User: An arginine on one of the target's loops marks this site, among a run of strands and loops carrying acidic and nonpolar side chains. The target is an OB domain-containing protein from Sarcoptiformes, possibly just one domain of it, and the binder is an 87-residue minibinder.

Target: MDQSVTQIRDLKHGLKGVNLIAIVLEVGRPNITKEDHEIRTCKIADRSGSINICVWDEPGLHLQPGDICRIVKGYTSLWKGCLTVYTGKVGKIQKIGDYCLVFSEVPNMSDINPEFPQQIPNK

Starting binder: SREEQIQEVRNQLRILRQWIKQLRDFRREIREGVERGLPNSPRTRRSRRLYRQYRERFRRLRAFFLRRLEEYGFSSEEIERFRRMIQ

In silico complex, binder last:
Amino acid sequence: MDQSVTQIRDLKHGLKGVNLIAIVLEVGRPNITKEDHEIRTCKIADRSGSINICVWDEPGLHLQPGDICRIVKGYTSLWKGCLTVYTGKVGKIQKIGDYCLVFSEVPNMSDINPEFPQQIPNK
Amino acid sequence: SREEQIQEVRNQLRILRQWIKQLRDFRREIREGVERGLPNSPRTRRSRRLYRQYRERFRRLRAFFLRRLEEYGFSSEEIERFRRMIQ
């Protein structure tokens, strides 16, 4: 059984087992690690808001603006103080359509948050 | 309603403009591969393949969007303004 879908505006740092349905708004350029991994930061949104997601390697190659995706067993963490969604080893991002999804970019949950005035350890 | 149509158009425009950015990024990656003497590297070949695939899809999405503007009754002047924004 899948967990219920979480609205983006309700995301907080340190959550695990996060399930989302969202539309891809932006696909960033890949950053290449020394181990030749491609990491992309993308922006996704649902009706409630937007947030950044960090996608590794092959899944990121196939993401396009307008794709509607399901994130399964994702987690949240801070990257340079900004709330970010990750799939990790156990989570995944799956394209489930490209129908028009009603979305809001506000609030952007990855905006700089003054309540995070210093780097918060995430491991 | 007209307000809902306009919001839909704005959202679709937001998406199409990001397609343009993504396609531009692929062109840049191809150009950089050629300039470094690596025109046939796996990464450069992949970027060429993805560019061709995504350009074709973009053309279809752009055409659909412009037809939607006609269906929603936008004027020719308004449609031409949108067309320039997604060139």

How should I read the answers?

Model: The structures are computed rather than measured, so every effect on binding is a prediction. Each mutant is compared with the template, the best design up to that point.

User: What does Gln53Glu do to the strength of the complex?

Model: Nothing notable is predicted. Neither side chain at this spot on binder helix 2 holds a lasting contact with the target, so the added charge has no obvious partner. The template stays.

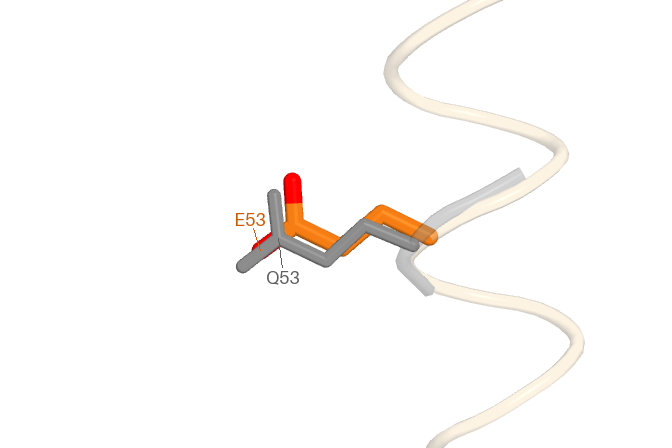
Gln53Glu, with the old side chain gray and the new one orange; target residues are blue in these close-ups, but none is near enough to appear here. Only one of the repeated predictions is pictured each time, with dashes for its possible hydrogen bonds; a bond that most other predictions lack is treated as absent in the text.

User: Give me a call on Arg14Ile with Ile15Val: keep, cut, or indifferent?

Model: Cut; predicted binding worsens sharply, with no reliable placement of the binder. On helix 1, Arg14 forms salt bridges with target Glu26 and Glu105, while Ile15 rests against target Leu25, Pro65 and Gly66. The pair removes a charge and shortens a nonpolar side chain, and either could be responsible.

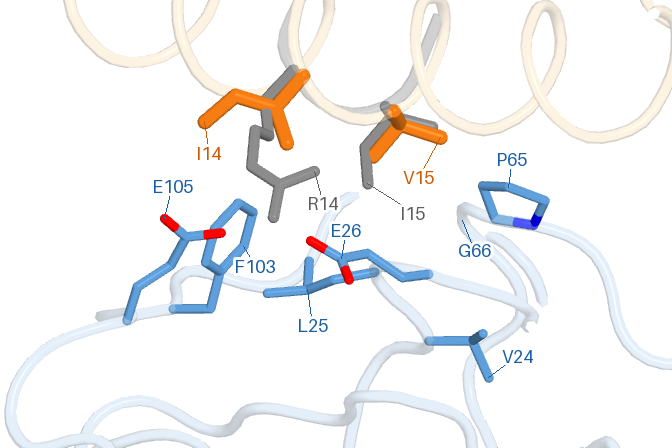
Arg14Ile and Ile15Val overlaid on the template's pose, near target Leu25, Glu26, Pro65, Gly66 and Glu105.

User: Would the Lys21Arg mutant bind better or worse than the template?

Model: Neither; it is predicted to be about the same. Lys21 on helix 1 only grazes target Val27, and arginine keeps the charge without finding a partner. The template stands.

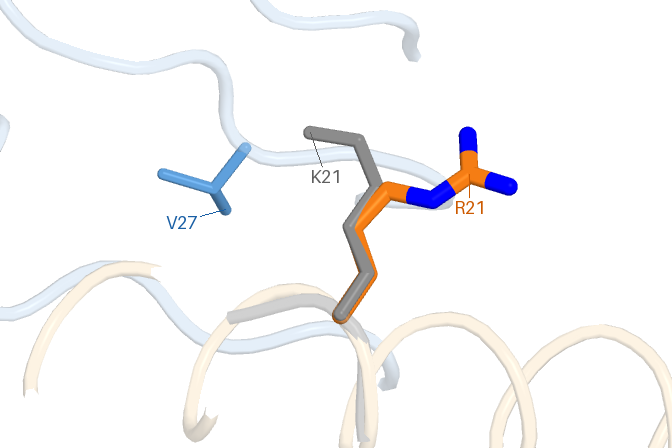
Lys21Arg beside target Val27.

User: Suppose Glu29Gln and Arg46Glu go in together. What happens to binding?

Model: Predicted binding falls steeply, and the docking becomes uncertain. Glu29 on helix 1 merely brushes target Pro30, but Arg46 on helix 2 pairs with target Glu38 and lies against target Leu61. Putting an acid opposite Glu38 is the likelier culprit, though it is not tested alone. Both replacements are dropped.

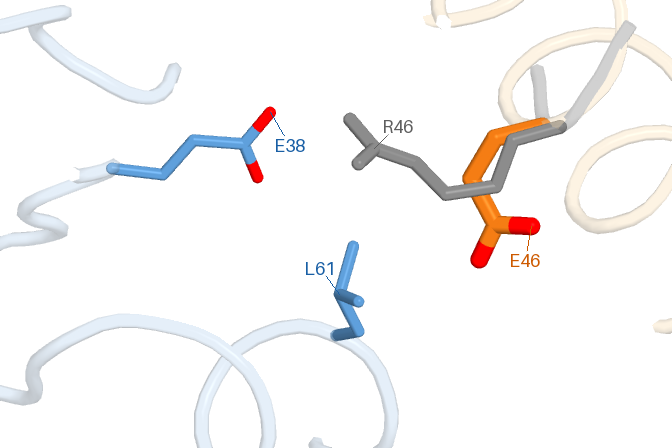
Arg46Glu overlaid on the template's pose, with target Glu38 and Leu61.

User: What do Asp25Tyr and Arg46Asn do to the complex?

Model: They weaken it greatly in the prediction and are discarded. Tyr25 on helix 1 leans on target Arg29, as the aspartate does. Short, neutral Asn46 loses hold of target Glu38 and Leu61, and binder Arg43 loses its salt bridge to target Asp36. This again suggests that Arg46 matters, although the tyrosine may share the blame.

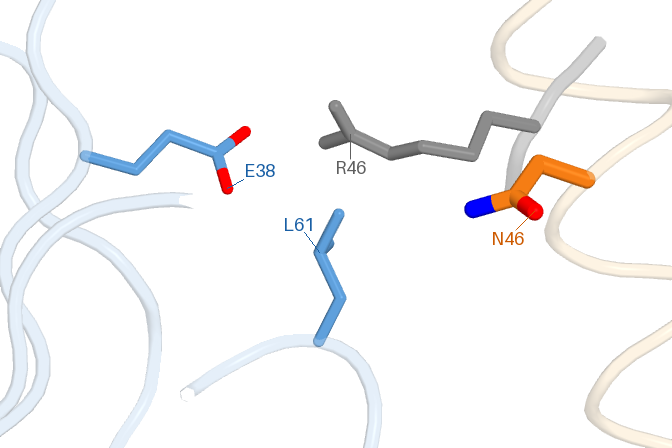
Arg46Asn with target Glu38 and Leu61.

User: Keep, cut, or indifferent on Arg28Glu with Tyr54Asn?

Model: Keep; predicted binding improves, and this becomes the template. Arg28 on helix 1 crowds target Arg29 with a like charge, whereas glutamate touches it lightly and presumably relieves the repulsion. On helix 2, Tyr54 hydrogen-bonds to the backbone of target Leu61 and packs against target Gln64; asparagine hydrogen-bonds to Gln64 instead. Binder Ile15 and Leu61 also gain contact with target Tyr99. This mutant cannot divide the credit between the replacements.

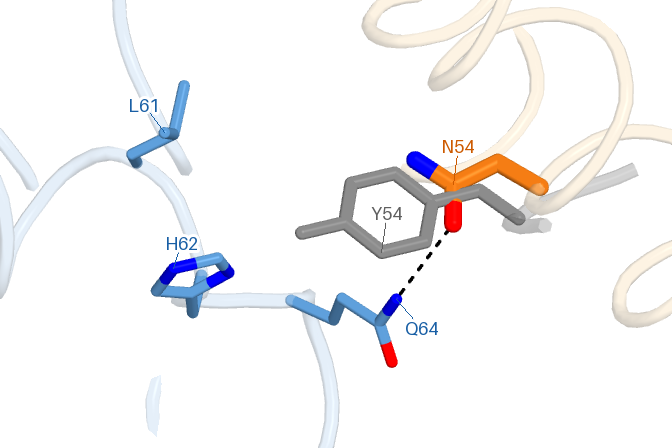
Tyr54Asn with target Leu61, His62 and Gln64.

User: Would Glu32Tyr bind better or worse than the new template?

Model: Worse, by prediction. Glu32 on helix 1 forms a salt bridge with target Arg29, and the uncharged tyrosine finds no lasting contact. The link from binder Arg43 to target Asp36 also goes. Glutamate stays.

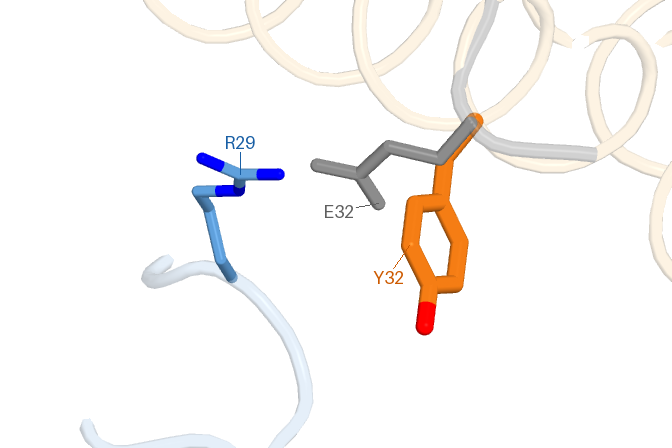
Glu32Tyr beside target Arg29.

User: What happens to binding with Arg43Thr?

Model: It is expected to drop a long way. Arg43 on helix 2 bridges to the target's acidic Asp36 and Glu38. Threonine has neither the reach nor the charge and loses touch with the target, so it is rejected.

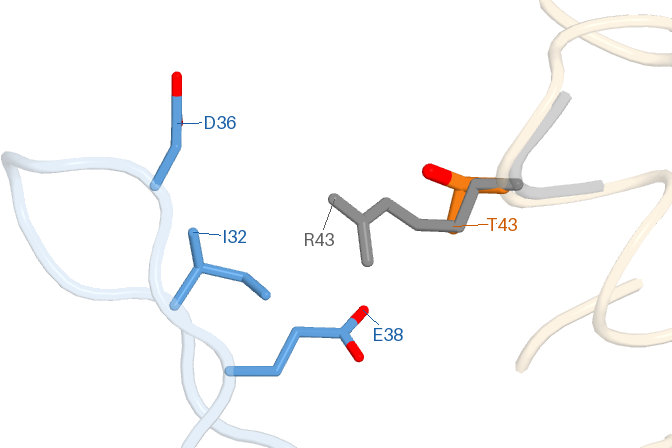
Arg43Thr with target Ile32, Asp36 and Glu38.

User: What does Arg57Ser do to the strength of the complex?

Model: It weakens the modelled complex severely, leaving no trustworthy arrangement, so arginine stays. In this template, Arg57 on helix 2 only skims target Gln64, which doesn't explain the loss. In the starting design it forms salt bridges with target Asp67 and Asp98, so its charge may still matter.

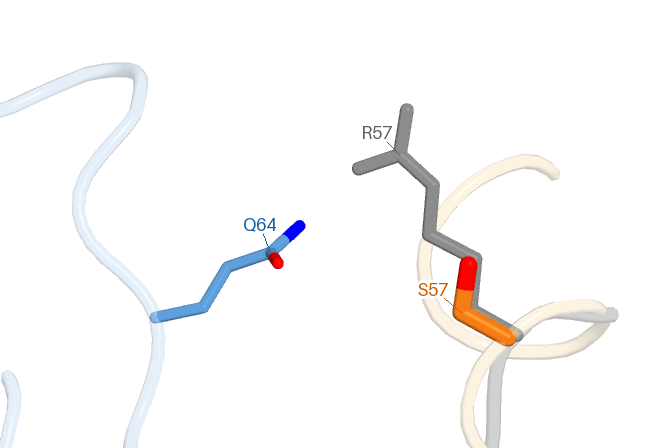
Arg57Ser overlaid on the template's pose, beside target Gln64.

User: And your call on Ile15Phe?

Model: Cut; predicted binding is far worse, with no dependable fit. Ile15 nestles among target Leu25, Pro65, Gly66 and Tyr99. Phenylalanine is also nonpolar, but its rigid ring is probably too bulky for that space.

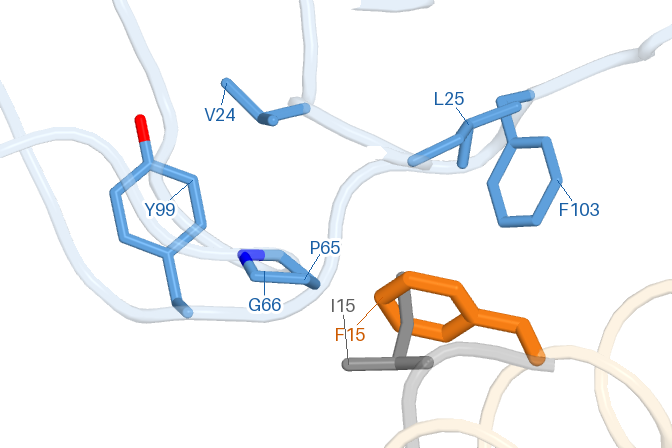
Ile15Phe among target Leu25, Pro65, Gly66, Tyr99 and Phe103.

User: Would Arg43Asn bind better or worse than the template?

Model: Much worse, as computed, so it is set aside. The salt bridges to target Asp36 and Glu38 vanish, and binder Gln18 slips off target Leu25, as also happens with threonine. A short polar group seems a poor substitute for a long, positive one.

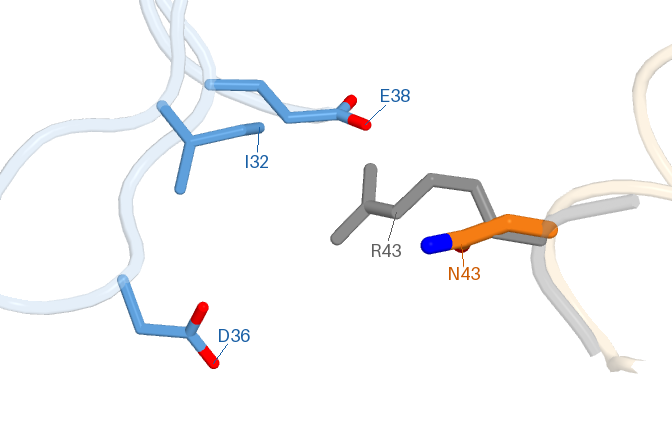
Arg43Asn with target Ile32, Asp36 and Glu38.

User: Say Glu29Met is introduced. What happens to binding?

Model: Predicted binding increases, and the mutant becomes the template. Binder Glu29, by now paired with target Arg29, gives way to a methionine that packs against target Pro30. Binder Ile15 and Leu61 lose contact with target Tyr99. Covering the nonpolar proline ring plausibly outweighs the lost salt bridge, since neighboring binder acids can still serve the arginine.

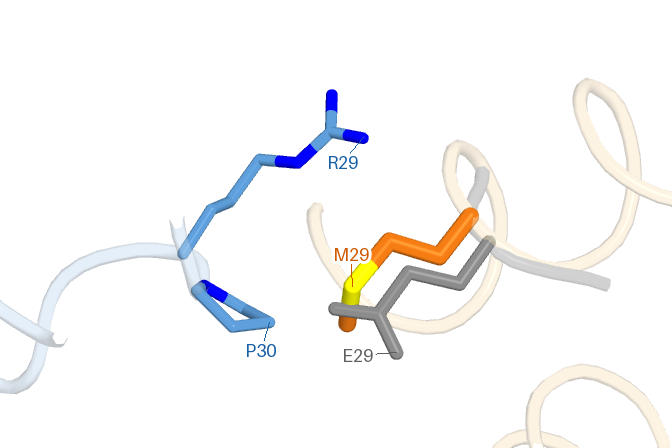
Glu29Met with target Arg29 and Pro30.

User: What does Asp25Glu do to the complex?

Model: It is predicted to weaken it, so aspartate stays. Asp25 sits against target Arg29, while the longer glutamate only brushes target Val27, Gly28 and Arg29. Binder Glu28 also loses the salt bridge it has with Arg29 in this template. Although binder Arg57 gains one with target Asp98, the extra length appears to disturb the fit at the loop.

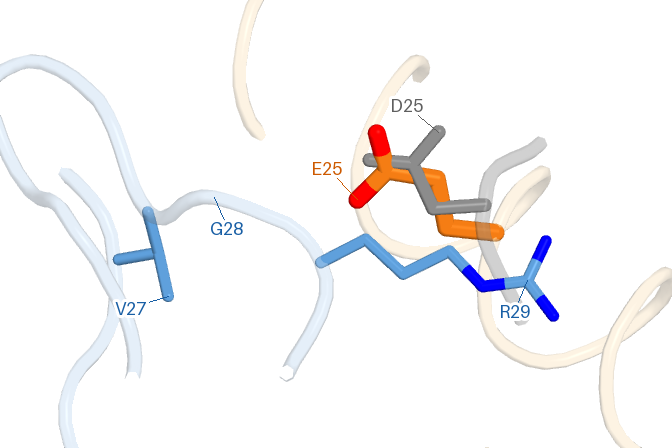
Asp25Glu with target Val27, Gly28 and Arg29.

User: Keep, cut, or indifferent on Glu32Met with Arg43Met?

Model: Cut; computed binding worsens greatly. Neither methionine holds on to the target. Position 32 gives up target Arg29, and position 43 gives up target Ile32, Asp36 and Glu38. Binder Asp25 picks up a salt bridge to Arg29, but binder Glu28 loses its own and Met29 leaves target Pro30. Length without charge seems insufficient, though the effects cannot be separated.

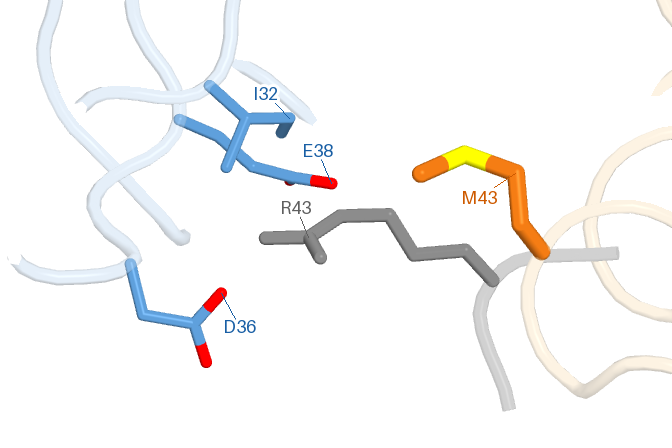
Arg43Met with target Ile32, Asp36 and Glu38.

User: Would Glu32Gly bind better or worse than the template?

Model: Worse in the prediction, so it is not kept. Glycine removes the salt bridge to target Arg29 and may also loosen the helix. Since bulky tyrosine also does worse here, the missing negative charge is the simplest shared explanation.

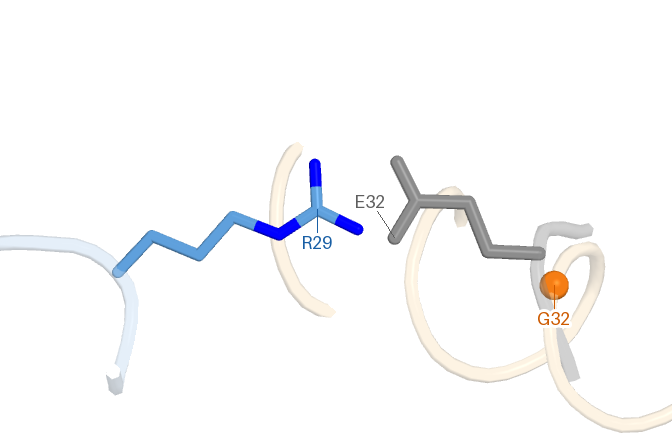
Glu32Gly beside target Arg29.

User: What happens to binding if Trp19Ser goes in?

Model: Predicted binding rises, making this the template. Trp19 on helix 1 lies against target Gln64 and Pro65 and hydrogen-bonds to the Pro65 backbone, while serine hardly reaches Pro65. However, binder Asn54 and Arg57 now pack against Gln64, binder Ile15 meets target Phe103, and binder Arg14 is no longer close to the like charge of target Lys43. Removing the large ring may let its neighbors settle better.

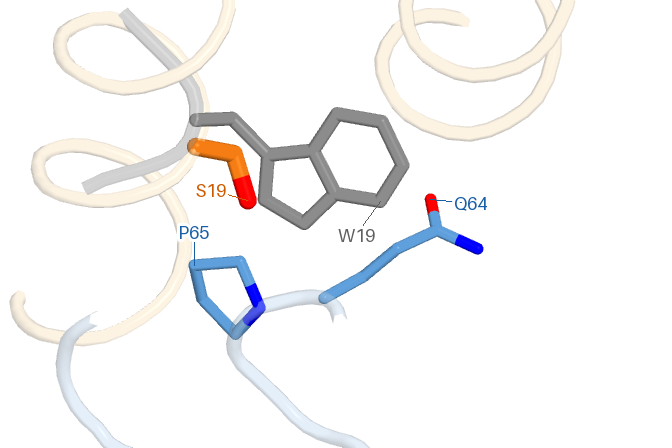
Trp19Ser with target Gln64 and Pro65.

User: What do Arg14Met and Arg57Leu do to the strength of the complex?

Model: They weaken it heavily in the prediction, and both arginines stay. Met14 packs against target Leu25, Phe103 and Glu105 but cannot form salt bridges with Glu26 and Glu105. Leu57 still touches target Gln64, yet lacks the arginine's salt bridge to target Asp67 and hydrogen bond to the Pro65 backbone. Packing apparently cannot replace these polar links, though each position's share is unknown.

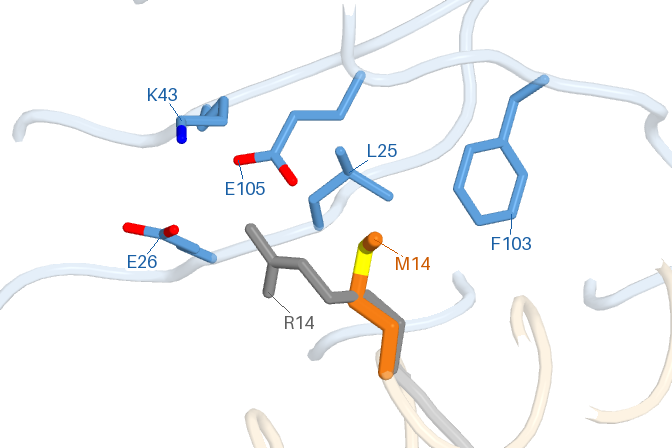
Arg14Met with target Leu25, Glu26, Lys43, Phe103 and Glu105.

User: Give me a call on Asn54Tyr.

Model: Indifferent; predicted binding is flat, and asparagine stays. Both side chains lie against target Gln64, and tyrosine restores the hydrogen bond to the backbone of target Leu61 without evident benefit. This suggests that Arg28Glu drives the gain in the earlier pair, although the template has since changed.

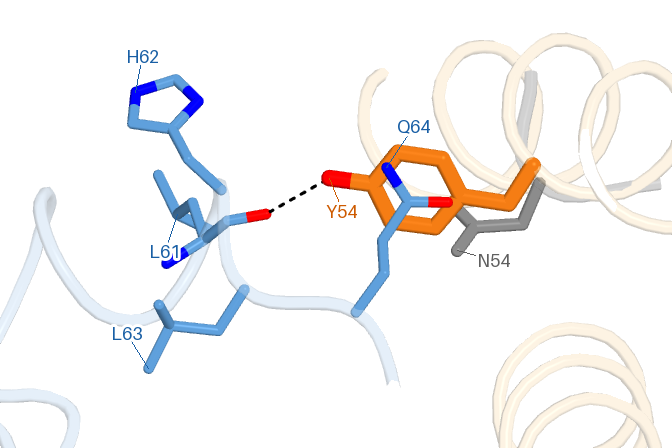
Asn54Tyr with target Leu61, His62, Leu63 and Gln64.

User: Would Leu61Ile in the binder be better or worse than the template?

Model: Neither; the prediction is about the same. On helix 2, both of these similarly sized nonpolar side chains rest against target Tyr99, which seems to accept either shape. Leucine is retained.

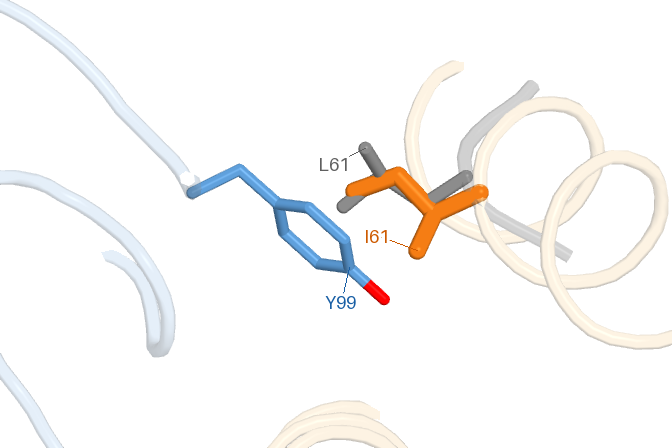
Binder Leu61Ile beside target Tyr99.

User: Which design comes out best overall?

Model: The template carrying Trp19Ser, Arg28Glu, Glu29Met and Tyr54Asn. It is predicted to bind far better than the start, with a confidently modelled interface.

Its sequence: SREEQIQEVRNQLRILRQSIKQLRDFREMIREGVERGLPNSPRTRRSRRLYRQNRERFRRLRAFFLRRLEEYGFSSEEIERFRRMIQ

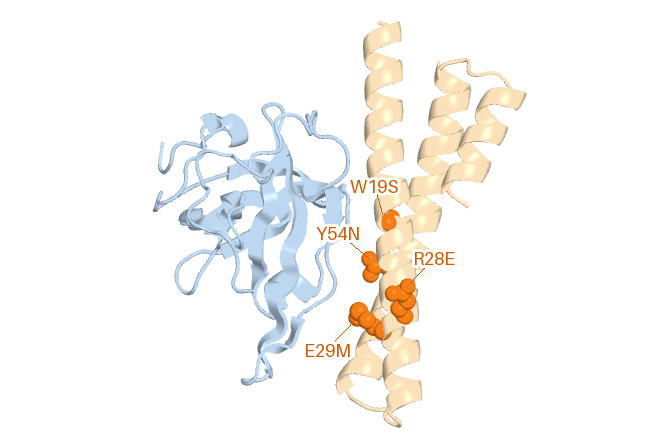
The final complex, with the target pale blue, the binder pale orange and the side chains that differ from the start as orange spheres.

User: So what does this target want from a binder?

Model: The predictions favor long, positive side chains facing its acids: binder Arg43 at target Asp36 and Glu38, Arg46 at Glu38, Arg14 at Glu26 and Glu105, and Arg57 near Asp67. The evidence is most direct for Arg43 and Arg57, since Arg14 and Arg46 change only alongside other replacements.

Around target Arg29, they favor acids on the binder: glutamate at 28 and 32, and the shorter aspartate at 25. Nonpolar contacts complete the fit, with binder Met29 on target Pro30, Ile15 against target Pro65, Gly66 and Phe103, and leucine or isoleucine at binder position 61 on target Tyr99. Binder positions 21, 53 and 54 tolerate the alternatives tried.

The predictions argue against stripping the charge from those arginines or from Glu32, facing target Arg29 with another positive group, and crowding the surface around target Pro65, where binder position 15 prefers isoleucine to phenylalanine and position 19 prefers serine to tryptophan.